Designing a minibinder against an Fe-S cluster protector protein

The target is the Fe-S cluster protector protein from a Chloroflexota bacterium.

Target sequence: MTETHDVACSRCGRTAAGIAEPPVAGDVGQLVYDHVCRECWSEWFEQSVNVINHHGLNPALREHRLQLYEIMKEFLNIPGRTPSQ

Starting binder sequence: NRLVNEMERVADNGLGTVHNAIMNFEPSEEMRRFILRTEREVVDTLERTIREVRDPEVKRELKDILKGATFMFAILLRMWKVKRRAYLAAQ

In silico complex, binder last:
């Protein structure tokens, strides 16, 4: 049984169902899980090809994957700050 | 850890091979099958390795590699799909 959670979506502003689990490892995955609704995640995934082509990214290169994750955070309007300290 | 580095290399090699195919060849149905087969090989290798490892930190690192690779293969398959649609529309 898949557990669900609601998020106050960082991109669209609605309170809506989030994705079932972090889509990637680490802090960026947790931020998507905590802040992005399923619909906005789907929009990112659909646009990711254009992002990769625009920036000339190669998914086999770690540095390019890190750059992709930063672009993803910008697209999804994910907060980059630690709350308080 | 040498095992973590080796599994990262396995994943990167699979991703690179698929990316190269997408960038350099027609987006055929055979390419789609190749992408899925390559993903399965990488996933199976990582899953088997994860089951064999006892150290919980190493196991976690391997699961992180698997999750990252799975995400990137999904993007690569999307890239093929976009190119396939454009190719068919131009026929």

Every structure and binding outcome described here is a computed prediction, not a measurement.

1. We begin with D12L. Versus the parent sequence, meaning the best design so far, this variant is probably a much weaker binder. D12, in the binder's first helix, forms a salt bridge with target R65. Leucine has no charge to offer and settles against target A60, which binder L15 stops touching. Binder H19 gains a hydrogen bond to the backbone of target L57. Leaving R65 without this partner may be what costs so much.

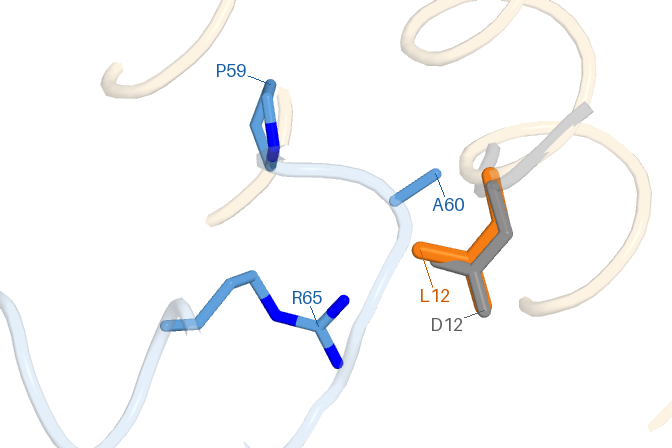
D12L near target P59, A60 and R65, with the old side chain in gray, the new one in orange and target residues in blue. Only one of the repeated predictions is pictured each time, with dashes for its possible hydrogen bonds; the text goes by what most predictions agree on, which may be fewer bonds.

2. With A74F, the binder is predicted to hold the target far less firmly. Position 74, in the third helix, lies against target F45 both before and after the replacement, so the contacts alone do not explain the drop. One inference is that there is room here for a methyl group but not for a ring.

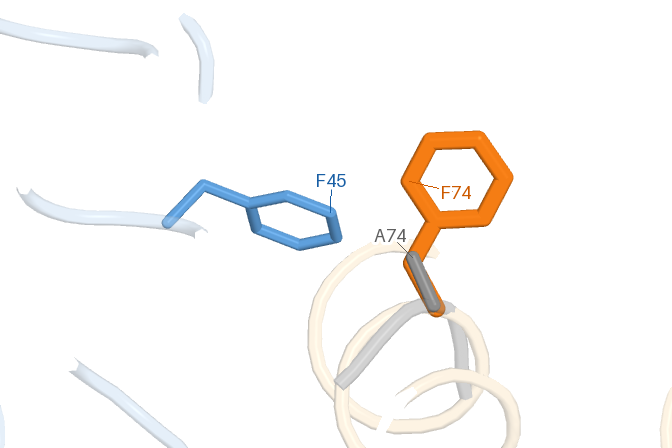
A74F beside target F45.

3. The D12F variant is set against the parent sequence, and its predicted binding is about the same. The salt bridge goes, but the ring lies against target R65, as aromatic rings often do with arginine. The H19 hydrogen bond appears and the L15 contact disappears just as with leucine, so these shifts cannot account for the difference. Staying in touch with R65 seems the likelier explanation, and we keep D12.

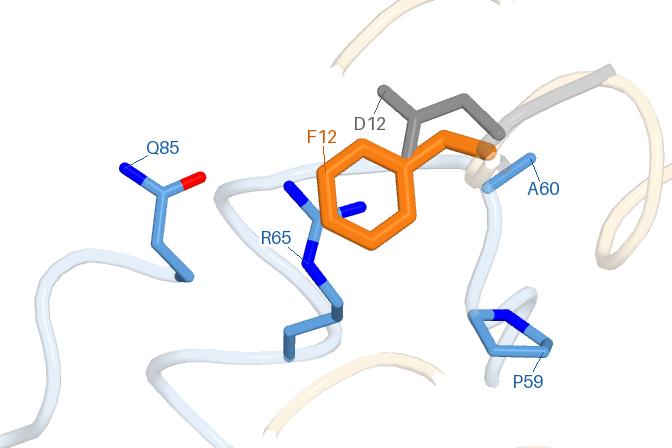
D12F with target P59, A60, R65 and Q85.

4. K67Y/F71L/R78D, all in the binder's third helix, is predicted to weaken binding greatly. In the parent sequence, K67 hydrogen-bonds to the backbone of target P22 and rests on P23 and V24. F71 nestles among target V24, W41 and Y69, while R78 stretches across target F45, E46 and V49. The variant has no reliable docked arrangement, so we cannot read its contacts. An aspartate near E46 could be repelled, but we cannot single out any replacement.

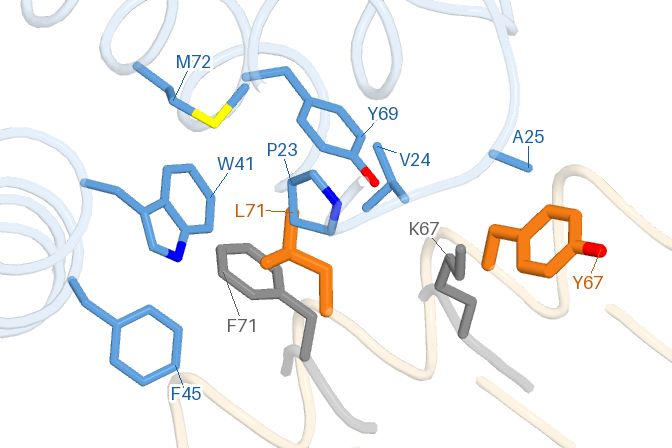
F71L and K67Y with target P23, V24, A25, W41, F45 and Y69.

5. Versus the parent sequence, the D12W variant is probably about as good a binder. Like phenylalanine, tryptophan trades the salt bridge for contact along target R65, with the same shifts at binder H19 and L15. R65 appears to accept either an opposite charge or a flat ring as its partner. With no gain, D12 stays.

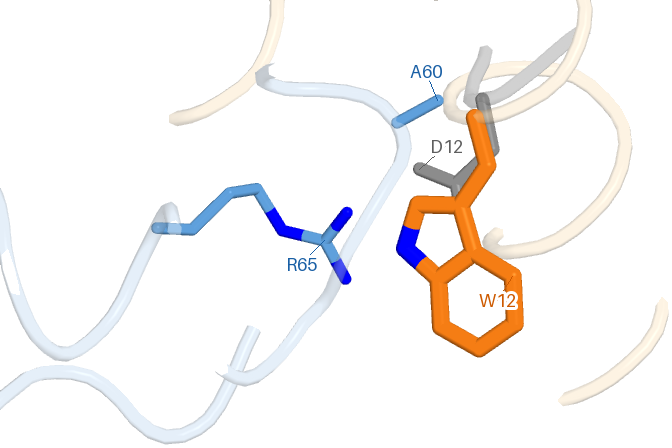
D12W next to target A60 and R65.

6. With D12H/L15V/F71L, the modelled binder holds the target much less firmly. H12 leaves target R65 to hydrogen-bond with N58 and touch L61, and V15 moves from target A60 to N58. L71 keeps target V24 but lacks the old ring's contacts with W41 and Y69. Binder M72 also loses target L68 and Y69, and binder L76 loses target P59. Hydrophobic contact thins across the site, which plausibly explains the result without telling us which replacement is responsible.

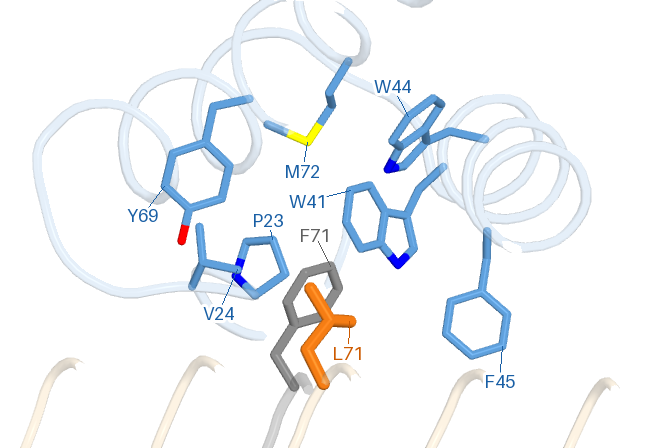
F71L with target V24, W41, F45 and Y69.

7. The H19L/D64V/F71G variant is set against the parent sequence, and its predicted binding is far inferior. Originally H19, in the first helix, rests on target loop residues N58 and P59, and D64, in the third, touches target A25. Glycine at 71 removes an entire hydrophobic side chain and tends to destabilize a helix. That is a reasonable suspicion, but the variant cannot be placed on the target with confidence, and the three effects remain entangled.

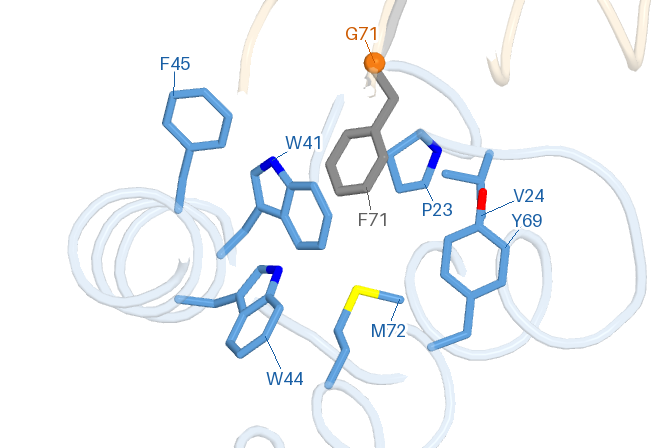
F71G near target V24, W41, F45 and Y69, with the variant superimposed on the earlier design's pose.

8. L15I in the binder is predicted to leave binding essentially as it is. Leucine in this first-helix position touches target A60, and isoleucine, equally hydrophobic but branched nearer the backbone, reaches P59 as well. Meanwhile binder M72 loses target L68, and binder L76 loses target P59. The gain and the losses may cancel, and the parent sequence is unchanged.

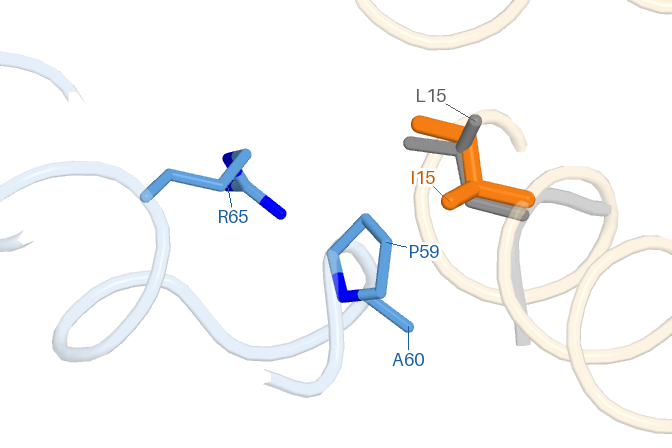
L15I with target P59, A60 and R65.

9. Versus the parent sequence, the V82I variant is probably an equally good binder, or close to it. V82, late in the third helix, only grazes target V49. The extra carbon of isoleucine turns this into a proper hydrophobic contact, but one at the edge of the site apparently adds little. We keep valine.

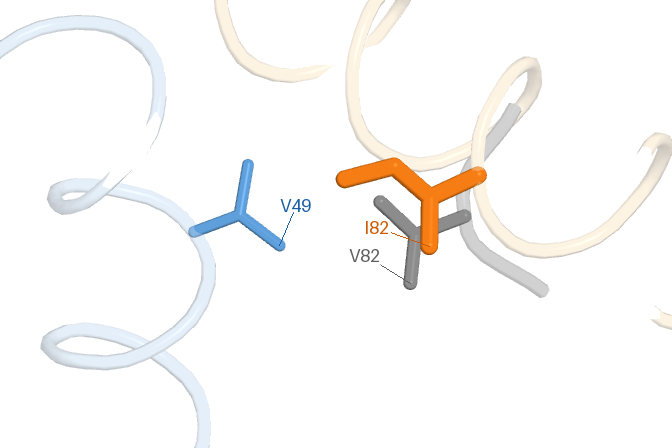
V82I beside target V49.

10. With E8D/F71Y/R78S, the binder is expected to hold the target far less firmly. E8, in the first helix, only brushes target R62 and R65, whereas D8 makes a salt bridge with R62. Y71 retains the phenylalanine's partners, adds target F45 and hydrogen-bonds to target W44. S78 still touches target F45 but is too short for E46 and V49. Losing the arginine's reach may outweigh the additions, although no replacement is isolated. More contacts at one position need not make a better design.

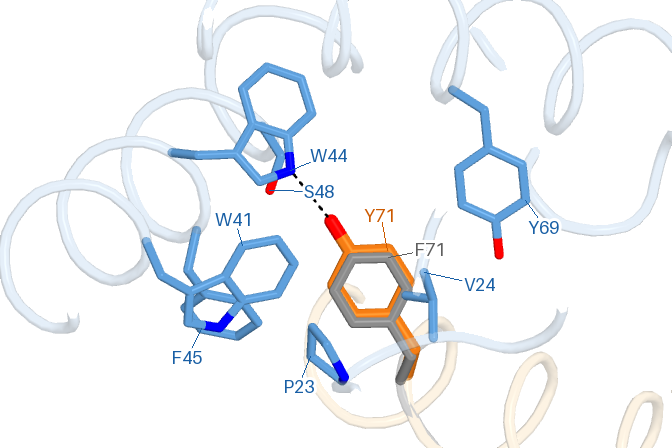
F71Y among target V24, W41, W44, F45 and Y69.

11. The K67R variant is set against the parent sequence, and its predicted binding is inferior. Arginine keeps the positive charge, the hydrogen bond to the backbone of target P22 and the contacts with P23 and V24, and it now leans on P22 too. These contacts do not explain the decline. Perhaps this target loop accommodates the slim tip of lysine more easily than a broad guanidinium group.

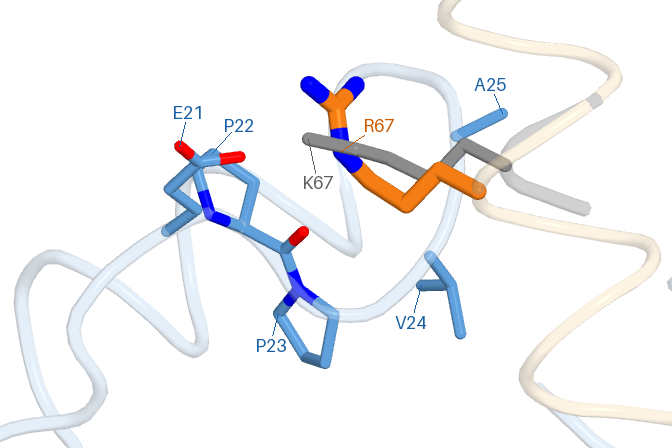
K67R along target E21, P22, P23, V24 and A25.

12. H19L/F71W/M79W in the binder is predicted to weaken binding sharply. M79, in the third helix, normally lays its flexible chain against target V49 and I52. Here both it and F71 become bulky tryptophans, while the ring facing target N58 and P59 is removed from position 19. Crowding is a plausible cause, but no dependable binding geometry emerges to check it against.

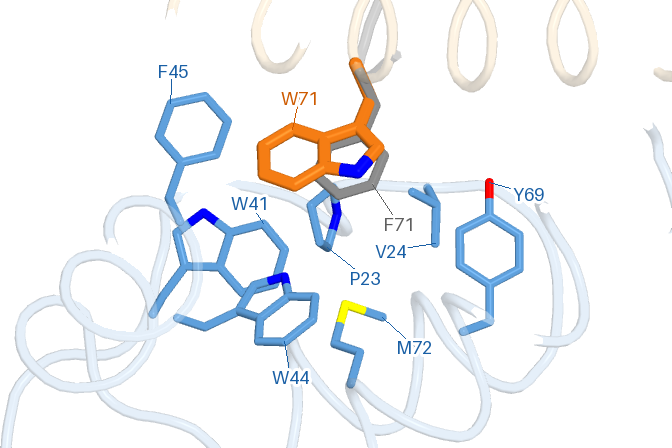
F71W near target V24, W41, F45 and Y69, with the variant overlaid on the earlier design's pose.

13. Versus the parent sequence, the D12Q/I75W/R78K variant is probably a far weaker binder. Glutamine removes the charge that pairs with target R65. Tryptophan replaces a compact isoleucine lying against target F45, and lysine keeps the charge of R78 but loses its flat end. Any of these could contribute, and the variant's position on the target is too uncertain to tell us more.

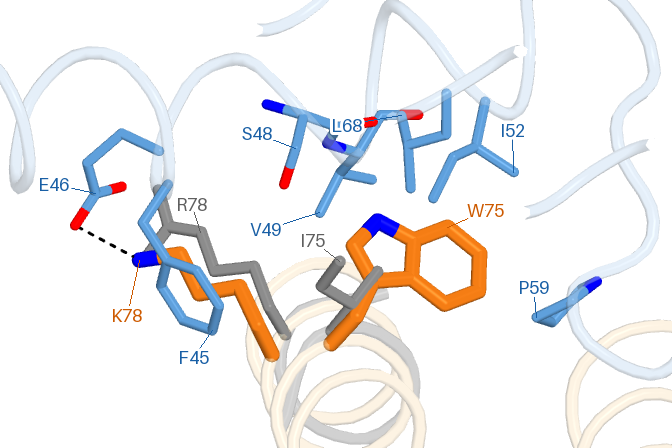
I75W and R78K with target F45, E46, V49 and I52.

14. With R60Q, the binder is predicted to hold the target more firmly. Position 60 lies in the third helix, and neither arginine nor glutamine makes a lasting contact with the target. What appears is a contact further along, between binder I65 and target Q85. The benefit seems indirect, perhaps through a change in the binder's charge or the seating of this helix. R60Q is carried forward into a new parent sequence.

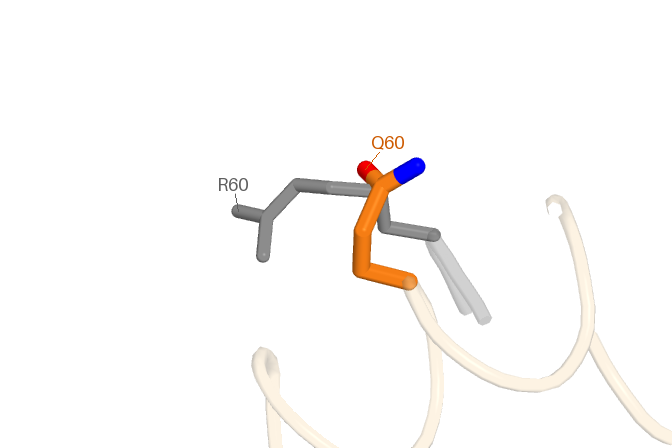
R60Q, with no target residue near enough to be drawn.

15. The H19F variant is set against this new parent sequence, and its predicted binding is practically indistinguishable. Phenylalanine covers target N58 and P59 just as histidine does. This suggests that the surface of the ring matters more here than its polar nitrogens. The parent sequence keeps H19.

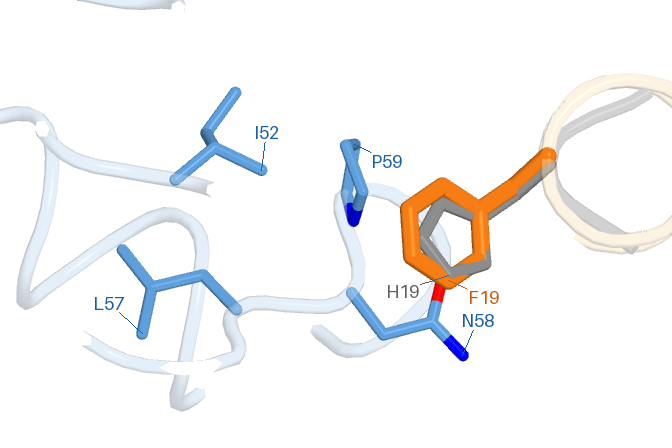
H19F with target I52, L57, N58 and P59.

16. L15I/H19F/F71L in the binder is predicted to strengthen binding. I15 adds target P59 to the contact with A60, and F19 stays on target N58 and P59. L71 gives up target V24, W41 and Y69 and lies against F45 instead. L15I and H19F each made little difference alone, but F71L is never tested alone, and it also appears in two much poorer variants. The credit therefore belongs to the combination, perhaps because the two helices settle better together. All three replacements are carried forward.

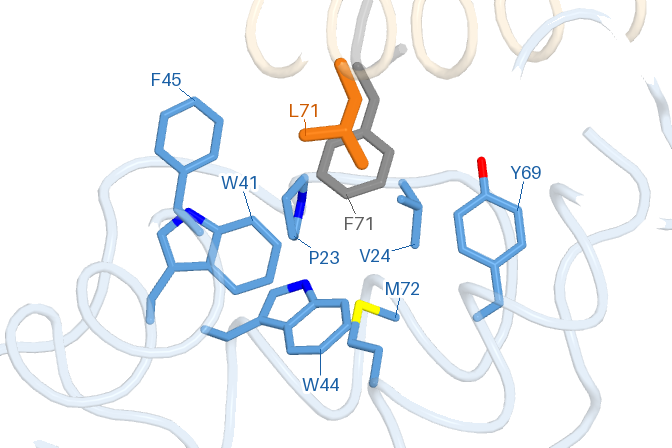
F71L with target V24, W41, F45 and Y69.

The best design overall is thus L15I/H19F/R60Q/F71L. It is predicted to bind far better than the starting design, and its interface is modelled with confidence.

Final binder sequence: NRLVNEMERVADNGIGTVFNAIMNFEPSEEMRRFILRTEREVVDTLERTIREVRDPEVKQELKDILKGATLMFAILLRMWKVKRRAYLAAQ

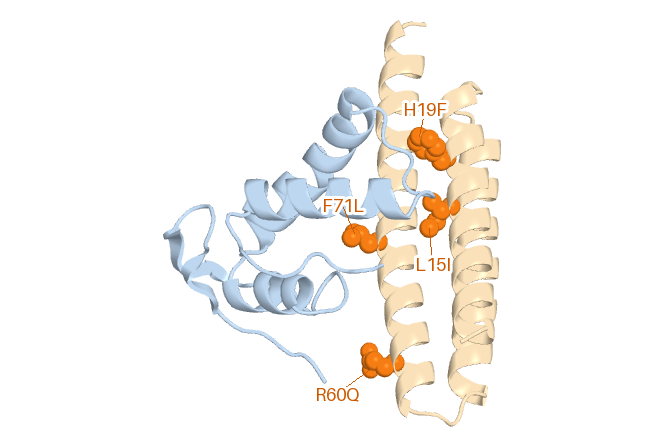
The whole final complex, with the target in pale blue, the binder in pale orange and the side chains that differ from the start as orange spheres.

So what does this target want? The predictions favor a third helix that presents a hydrophobic face of modest side chains. Binder L71, A74 and I75 gather around target F45, and M79 covers target V49 and I52. Binder M72 meets target P59, R65, L68 and Y69, with binder L76 also on P59, though neither is varied here. Long, basic side chains flank this face: lysine at 67 for the target's P22 to V24 loop, and arginine at 78 across target F45, E46 and V49. Glutamine is favored over arginine at 60, away from direct contact.

On the first helix, the predictions favor a branched hydrophobic residue at 15 and a ring at 19, together covering target N58 to A60. Position 12 does best with a partner for target R65, either aspartate or a large aromatic ring, and in the final design binder E8 pairs with target R62.

The clearest things to avoid are leucine at 12, phenylalanine at 74 and arginine at 67, each predicted to weaken binding on its own. Tryptophan at 71, 75 or 79, glycine or tyrosine at 71, and replacements of R78 appear only in poor combinations, so those warnings are less certain. Leucine at 71 is favored only in the company of I15, F19 and Q60.